Antibody replacements against a bacterial zinc finger protein

The surface this antibody covers is a patch of strands bearing tyrosines, lysines and a glutamine, together with an adjoining loop. It belongs to a bacterial zinc finger CHCC-type domain-containing protein.

Target sequence: MNNIPYVTVKNIASPITGSPSKPQIKSYESGGKIYEEAYWYCPDSGKFITKGIVSVKDKPARSAHRRPEENT

Starting antibody Fv: VH: EVQLVESGGGLIQPGGSLRLSCAASGLTVSSYDMSWVRQAPGKGLEWVSVIKKTGSTYYADSVKGRFTISRDNSKNTLYLQMNSLRAEDTAVYYCARDNKRLDSWGQGTLVTVSS VL: DIQMTQSPSSLSASVGDRVTITCQASQDVYIALNWYQQKPGKAPKLLIYDISDLHTGVPSRFSGSGSGTDFTFTISSLQPEDIATYYCQQGNDYPYTFGQGTRLEIK

The two are predicted to dock like this:
């Protein structure tokens, strides 16, 4: 079980200065899943605050068939 | 188009002072974190200082107490005041826009500190 | 301070080769790992930010991967214009720190 919390993409107050931190969003693949994570840094000190999972999705299965004449 | 142009470099004796300027166009310097990075001849990159858009400033230990970063928002210009210069401060000095990454760089200005 | 150890210090490769450079941080830098290209007499250029995201206008033969403390930069098919020195940089904490650089040559 992953210990990284699920989060909402919103600004949070820096615990150091109170200034609002806008999250940076990063997507990556791991274990057949696509993760979207949010990272917060203090806008005043540059220090890392926290991170959390925004979404986890199964990697799409590849389609077995496509119509070839649809392309230009 | 973002453009950063450094100036104010030159030859100076140890113990001397210089002020570097970084004139910006295509961005408002007060809306971004702005950093100075230097590169000694034939060496790698060394981060020197930042002024955060919030006004907070940070310095590398090697320059702390001797260098002061500042900006003049009416001139859209970033400054680096360098005092008590030492031979090891000899480098090309770059200004850069800072967003946890240095995504726009000036061309650099050379500072040579030599007897 | 976070130390960045880059490997190799230099390498020589042929046009069309796959080139790999590694970078190790002394502590977790989360997503704040960037790669720069510097040609002689020029300022560095940002190539890759946040581990794997290509900066605007950067060709797709450049890529980055990794997590935590261990990172890899790859050129999938080396081109003559890729002769440069490459740097990794952590943007997690001030002071920002760079790897020592990797000088890439075409043989």

Numbering is sequential along each chain, and antibody residues are marked heavy or light. At the start, the heavy chain lies mainly against the target's loop at P43 to G46, while the light chain reaches target K26, Y39, Y41 and F48. Every structure and every shift in binding here comes from computation, not experiment.

1. We begin with heavy D33→F in CDR-H1 and heavy N99→W in CDR-H3. Neither old residue has a lasting contact with the target. Computed binding goes up, and this mutant becomes the running best. The phenylalanine rests against target S45 and the tryptophan against P43 and G46, although heavy T54 and Y58 lose their hydrogen bonds to target D44. Broad rings probably suit a loop whose small residues leave its backbone accessible, but we cannot divide the credit between them.

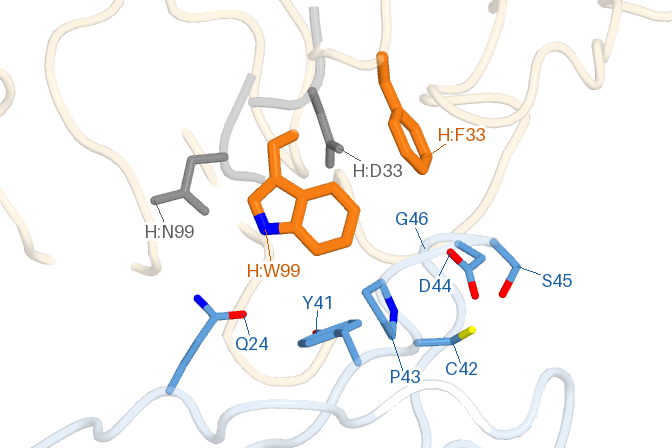
Heavy N99→W and D33→F beside target P43 to G46, with old side chains gray, new ones orange and target residues blue. Here and below, any dashes link polar atoms that lie close in one sampled model; the text counts only contacts that most of the models share.

2. Next come light Y30→K, I51→R and Y94→R. Light Y30 lies against target Y39 and F48, while the other two only graze target K26 and S45, respectively. The mutant is far inferior by the score, with no reliable placement on the target. Three added positive charges may be unwelcome on a surface that carries lysines.

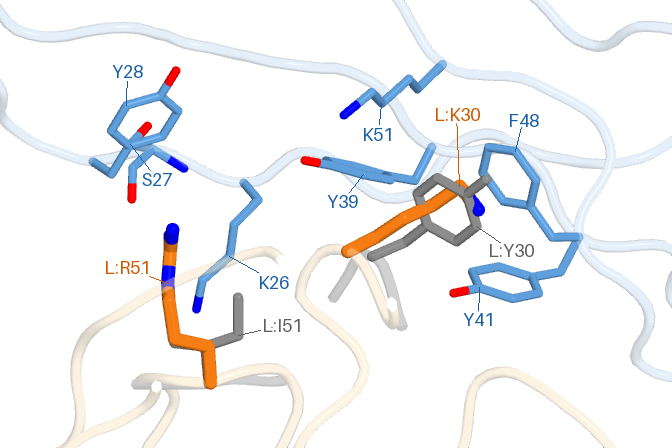
Light Y30→K and I51→R, overlaid on the earlier pose, near target K26, Y39 and F48.

3. Now take light Y30→F, I31→P and D53→Y. Light Y30 touches target Y39 and F48, light I31 sits against target Q24, K26, Y39 and Y41, and light D53 forms a salt bridge with target K26. Computed binding goes down sharply, and the model cannot settle on a complex. Losing the charge pair could explain this, as could a proline constraining CDR-L1.

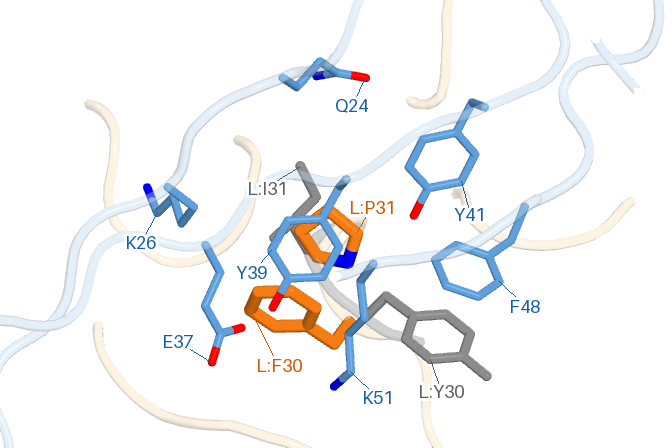
Light Y30→F and I31→P, overlaid on the earlier pose, with target Q24, K26, Y39, Y41 and F48.

4. This mutant combines heavy K53→R, heavy L102→F and light S52→N. Heavy K53 brushes target P43, heavy L102 has no persistent contact, and light S52 hydrogen-bonds to target K26. By the score the result is superior, so all three replacements join the running best. The arginine hydrogen-bonds to the backbone of target D44, the asparagine keeps the bond to K26, and the phenylalanine stays clear of the target. Heavy W99 also spreads onto target D44 and S45, while heavy K52 and K100 each lose a bond to the loop's backbone. Arginine's reach and multiple donors may help, though its effect is not isolated.

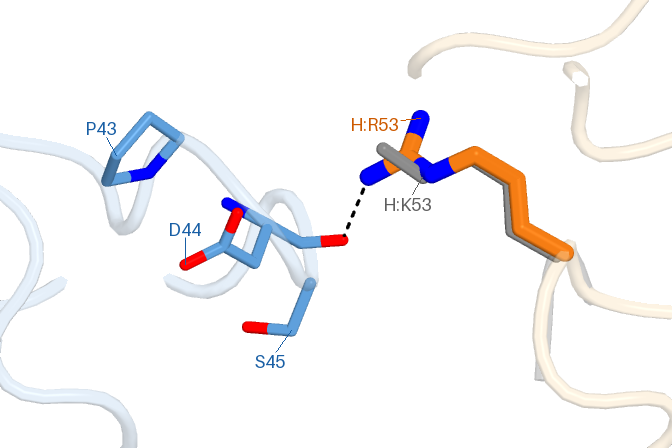
Heavy K53→R beside target P43, D44 and S45, with the old binder overlaid on the new pose.

5. Consider heavy W99→F with light Y30→G. The tryptophan covers target P43 through G46, and the tyrosine now touches target Y39, F48 and K51. Computed binding goes down a long way, leaving no trustworthy pose. Both replacements shrink a side chain, so packing is probably lost on two sides of the site.

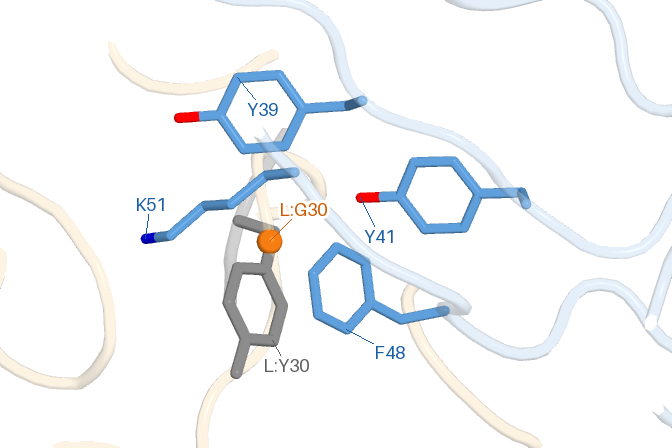
Light Y30→G with target Y39, Y41, F48 and K51.

6. Here we have heavy R53→H, light A32→G and light N92→F. The arginine bonds to the backbone of target D44. Both light residues skim target Y41, and light N92 also skims F48. This combination is much inferior by the score, and its position on the target is uncertain. Histidine may fall short of the loop, or the phenylalanine may crowd the target's rings.

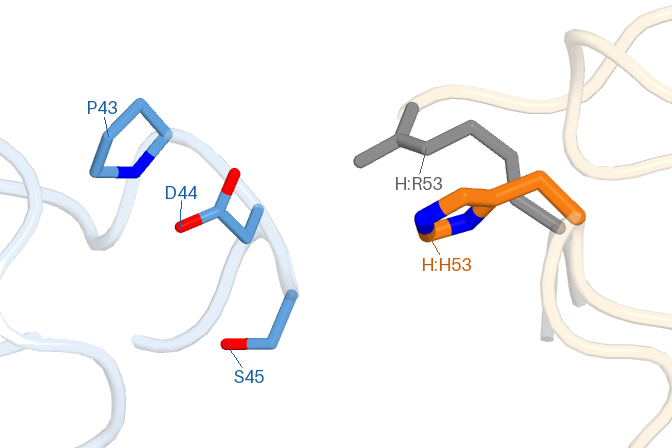
Heavy R53→H, overlaid on the earlier pose, near target P43, D44 and S45.

7. Light A32→K is a single replacement, at a residue in only glancing contact with target Y41. Computed binding goes down steeply. Yet the lysine hydrogen-bonds to target Q24 and leans on Y41, and light N92 gains a bond to Y41 too. Across the interface, heavy R53 loses its bond to target D44, and heavy W99 leaves P43 and D44. The long side chain seems to make its local contacts at the expense of the heavy chain's fit.

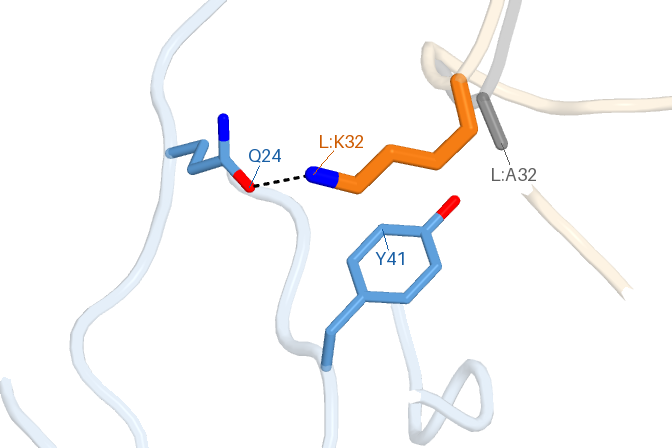
Light A32→K with target Q24 and Y41.

8. We turn to heavy F33→L, light Y30→W and light I31→W. Heavy F33 rests on target S45, and light Y30 on target Y39, F48 and K51. Light I31 touches target Q24, K26, Y39 and Y41, bonding to the last through its own backbone. The score marks this mutant as far inferior, and no convincing complex emerges. Two adjacent tryptophans may be too bulky against the strands.

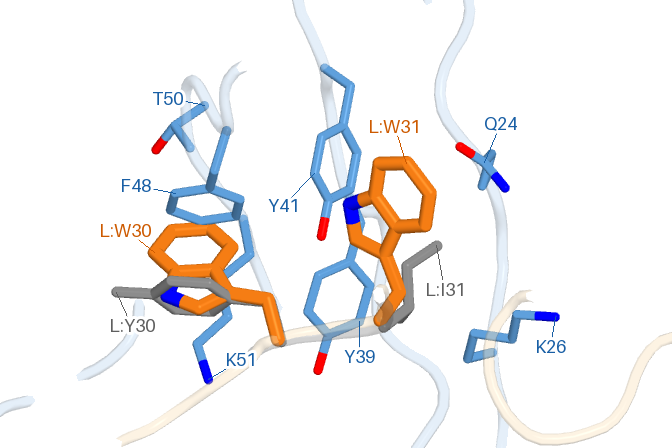
Light I31→W and Y30→W, overlaid on the earlier pose, with target Q24, K26, Y39, Y41 and F48.

9. Heavy R53→I comes with light Y30→I and I31→Y. The arginine bonds to target D44, and the light pair covers the patch around target Y39. Computed binding goes down heavily, with the pose left unresolved. An isoleucine side chain cannot donate a hydrogen bond, and exchanging the ring and the branched residue in CDR-L1 may spoil its fit.

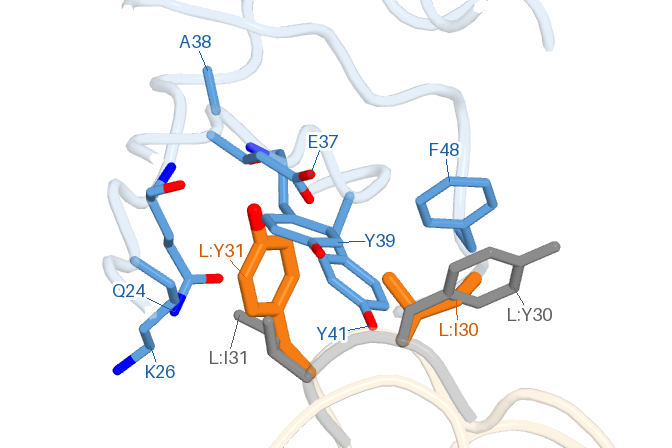
Light I31→Y and Y30→I, overlaid on the earlier pose, with target K26, Y39, Y41 and F48.

10. The replacements here are heavy R53→G, light Y30→R and light N52→D. The old residues meet, in order, target D44, the group of Y39, F48 and K51, and K26. The mutant is inferior by a wide margin in the score and has no dependable pose. Aspartate might be expected to suit target K26, but any benefit could be hidden by removing the heavy arginine and the light tyrosine.

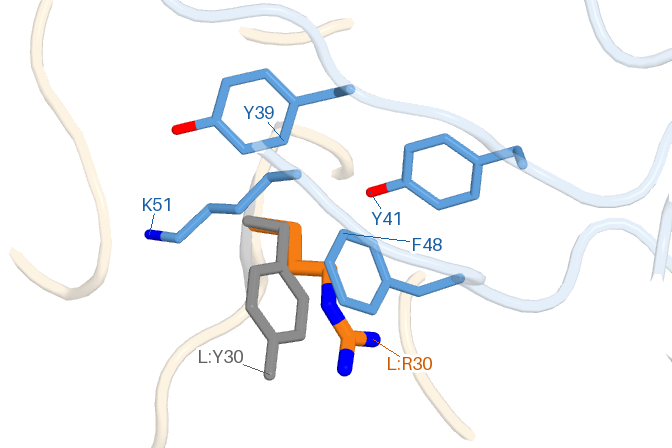
Light Y30→R, overlaid on the earlier pose, with target Y39, Y41, F48 and K51.

11. Light D50→E lengthens an acid that hydrogen-bonds to target Q24 and, through its own backbone, to K26. Computed binding holds about level, and the running best keeps its aspartate. Glutamate makes both of the same bonds, which suggests there is room for an extra methylene but little to gain from it.

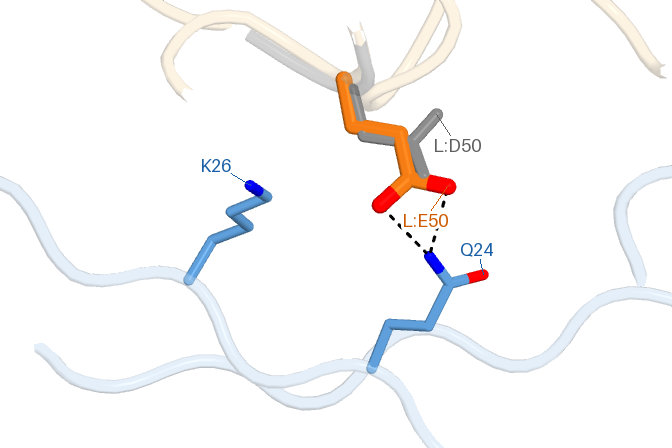
Light D50→E with target Q24 and K26.

12. Now heavy K100→H is paired with light N52→R. The lysine lies against target Y41 and G46, and the asparagine hydrogen-bonds to target K26. There is a large drop in computed binding, and the model finds no firm arrangement. The arginine may repel target K26, while histidine may fit poorly where a flexible chain lay.

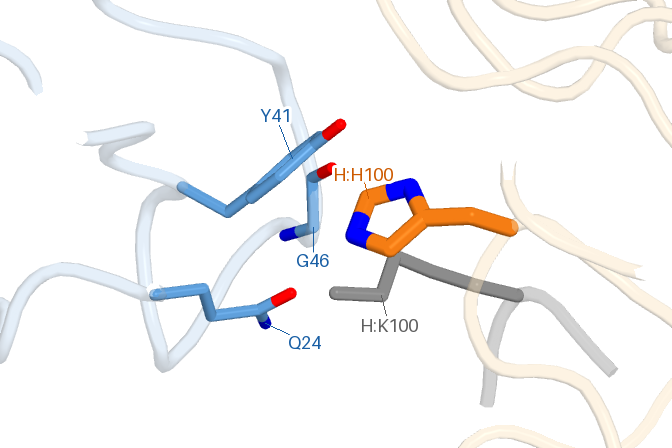
Heavy K100→H with target Q24, Y41 and G46.

13. With light D53→L, the only change is to the acid that forms a salt bridge with target K26. By the score this is greatly inferior, and the complex can no longer be placed with confidence. Leucine is similar in size but uncharged, so the charge pair is probably what matters. That reading also fits the tyrosine in mutant 3.

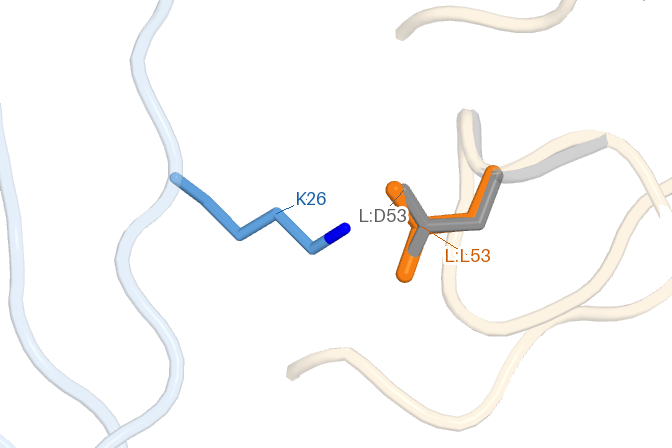
Light D53→L, overlaid on the earlier pose, beside target K26.

14. Heavy R53→K and light N52→S restore two starting residues, alongside heavy W99→E. The outgoing arginine bonds to target D44, the asparagine bonds to K26, and the tryptophan covers P43 through G46. Computed binding goes down markedly. The serine keeps the bond to target K26, but the lysine merely brushes P43 and the glutamate finds no stable partner. Much of the cost plausibly comes from uncovering the loop and bringing an acid near target D44, though the reversions may contribute.

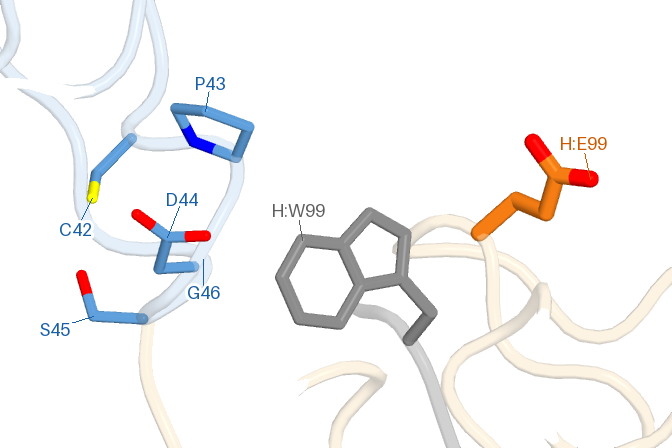
Heavy W99→E with target C42, P43, D44, S45 and G46.

15. Heavy K100→Y, on its own, replaces the side chain lying against target Y41 and G46. The mutant is far inferior by the score, with no credible pose. Taken with the histidine of mutant 12, this suggests that the space suits a slender, positively charged chain better than a rigid ring.

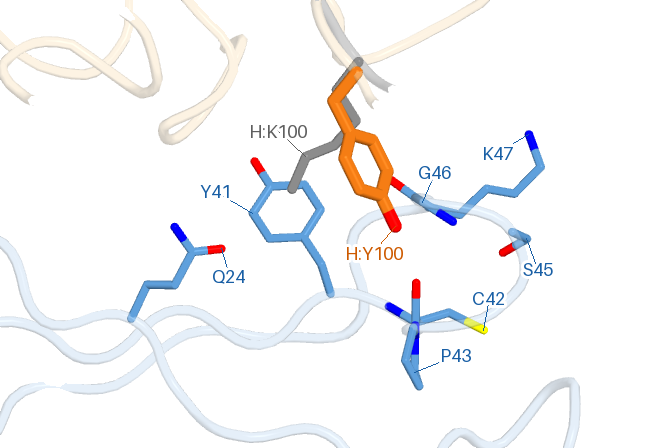
Heavy K100→Y, overlaid on the earlier pose, with target Q24, Y41 and G46.

16. In CDR-L1 we try light D28→L and Y30→N. The aspartate just reaches target K51, and the tyrosine rests on target Y39, F48 and K51. Down goes computed binding, by a large amount, and the pose is in doubt. Asparagine offers little surface to the target's rings, and leucine removes a negative charge near its lysine; either could be responsible.

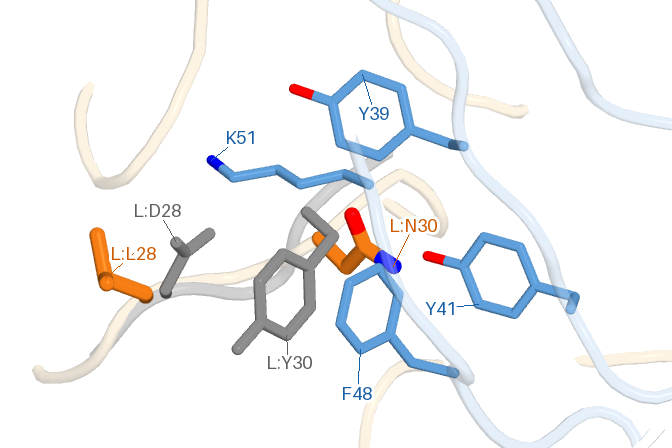
Light Y30→N and D28→L, overlaid on the earlier pose, with target Y39, F48 and K51.

17. Light I31→T alters the residue that touches target Q24, K26, Y39 and Y41 and makes a backbone bond to Y41. Computed binding goes up, making this the running best. Threonine keeps the backbone bond and the packing on target Q24, K26 and Y39, and adds hydrogen bonds to Q24 and Y41. Heavy K100 regains its bond to the backbone of target G46, while light Y30 slips off target K51. A small branched residue with a hydroxyl appears to suit these polar neighbors, whereas proline, tryptophan and tyrosine offer no such compact donor.

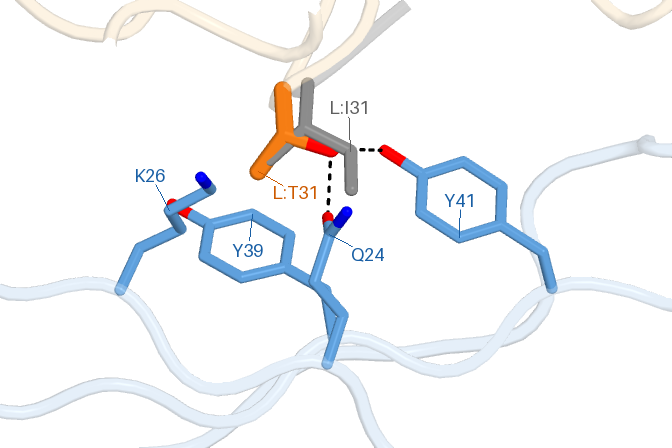
Light I31→T with target Q24, K26, Y39 and Y41.

18. Heavy W99→Q is combined with light D50→L and D53→W. The tryptophan covers target P43 through G46, light D50 engages target Q24 and K26, and light D53 pairs with K26. The score finds this mutant vastly inferior, and no clear pose is obtained. Removing both acids near target K26 and the ring over the loop probably weakens both halves of the interface.

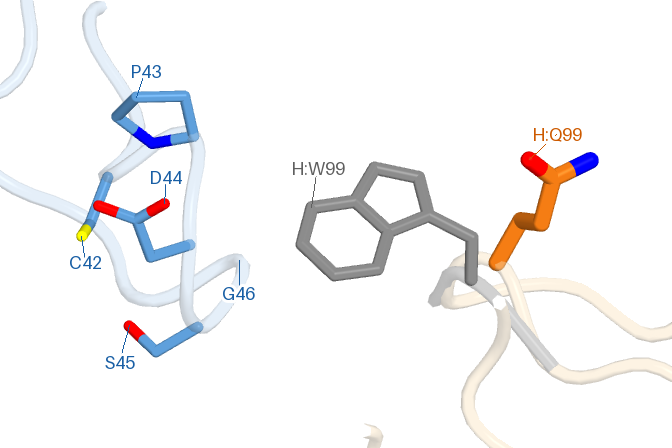
Heavy W99→Q, overlaid on the earlier pose, with target C42, P43, D44, S45 and G46.

The best design overall is mutant 17, carrying heavy D33→F, K53→R, N99→W and L102→F with light I31→T and S52→N. Its computed binding is far above that of the start, although the modelled interface is only moderately certain.

Final sequence: VH: EVQLVESGGGLIQPGGSLRLSCAASGLTVSSYFMSWVRQAPGKGLEWVSVIKRTGSTYYADSVKGRFTISRDNSKNTLYLQMNSLRAEDTAVYYCARDWKRFDSWGQGTLVTVSS VL: DIQMTQSPSSLSASVGDRVTITCQASQDVYTALNWYQQKPGKAPKLLIYDINDLHTGVPSRFSGSGSGTDFTFTISSLQPEDIATYYCQQGNDYPYTFGQGTRLEIK

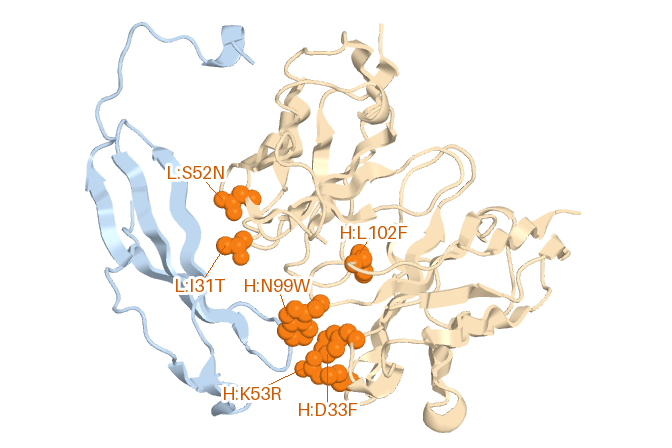
The final complex, with the target pale blue, the antibody pale orange and side chains that differ from the start as orange spheres.

So what does this target want? On its P43 to G46 loop, the predictions favor a broad ring, heavy W99, and a long donor, heavy R53, which in the final model bonds to the backbone of target P43 and D44. Beside them, they favor a flexible lysine at heavy 100, against target Y41 and G46.

On the strands, they favor an acid at light 53 for target K26, supported by a neutral hydrogen-bonding residue at light 52 and either acid at light 50. Light 31 does best as a small hydroxyl-bearing residue reaching target Q24 and Y41. Light Y30 covers target Y39 and F48, and light D28 ends up in a salt bridge with target K51. Every mutant that replaces light Y30 has much lower computed binding, but none tests that change alone.

The clearest things to avoid, each predicted from a single replacement, are a hydrophobic residue in place of light D53, a ring in place of heavy K100, and a long basic side chain in place of light A32.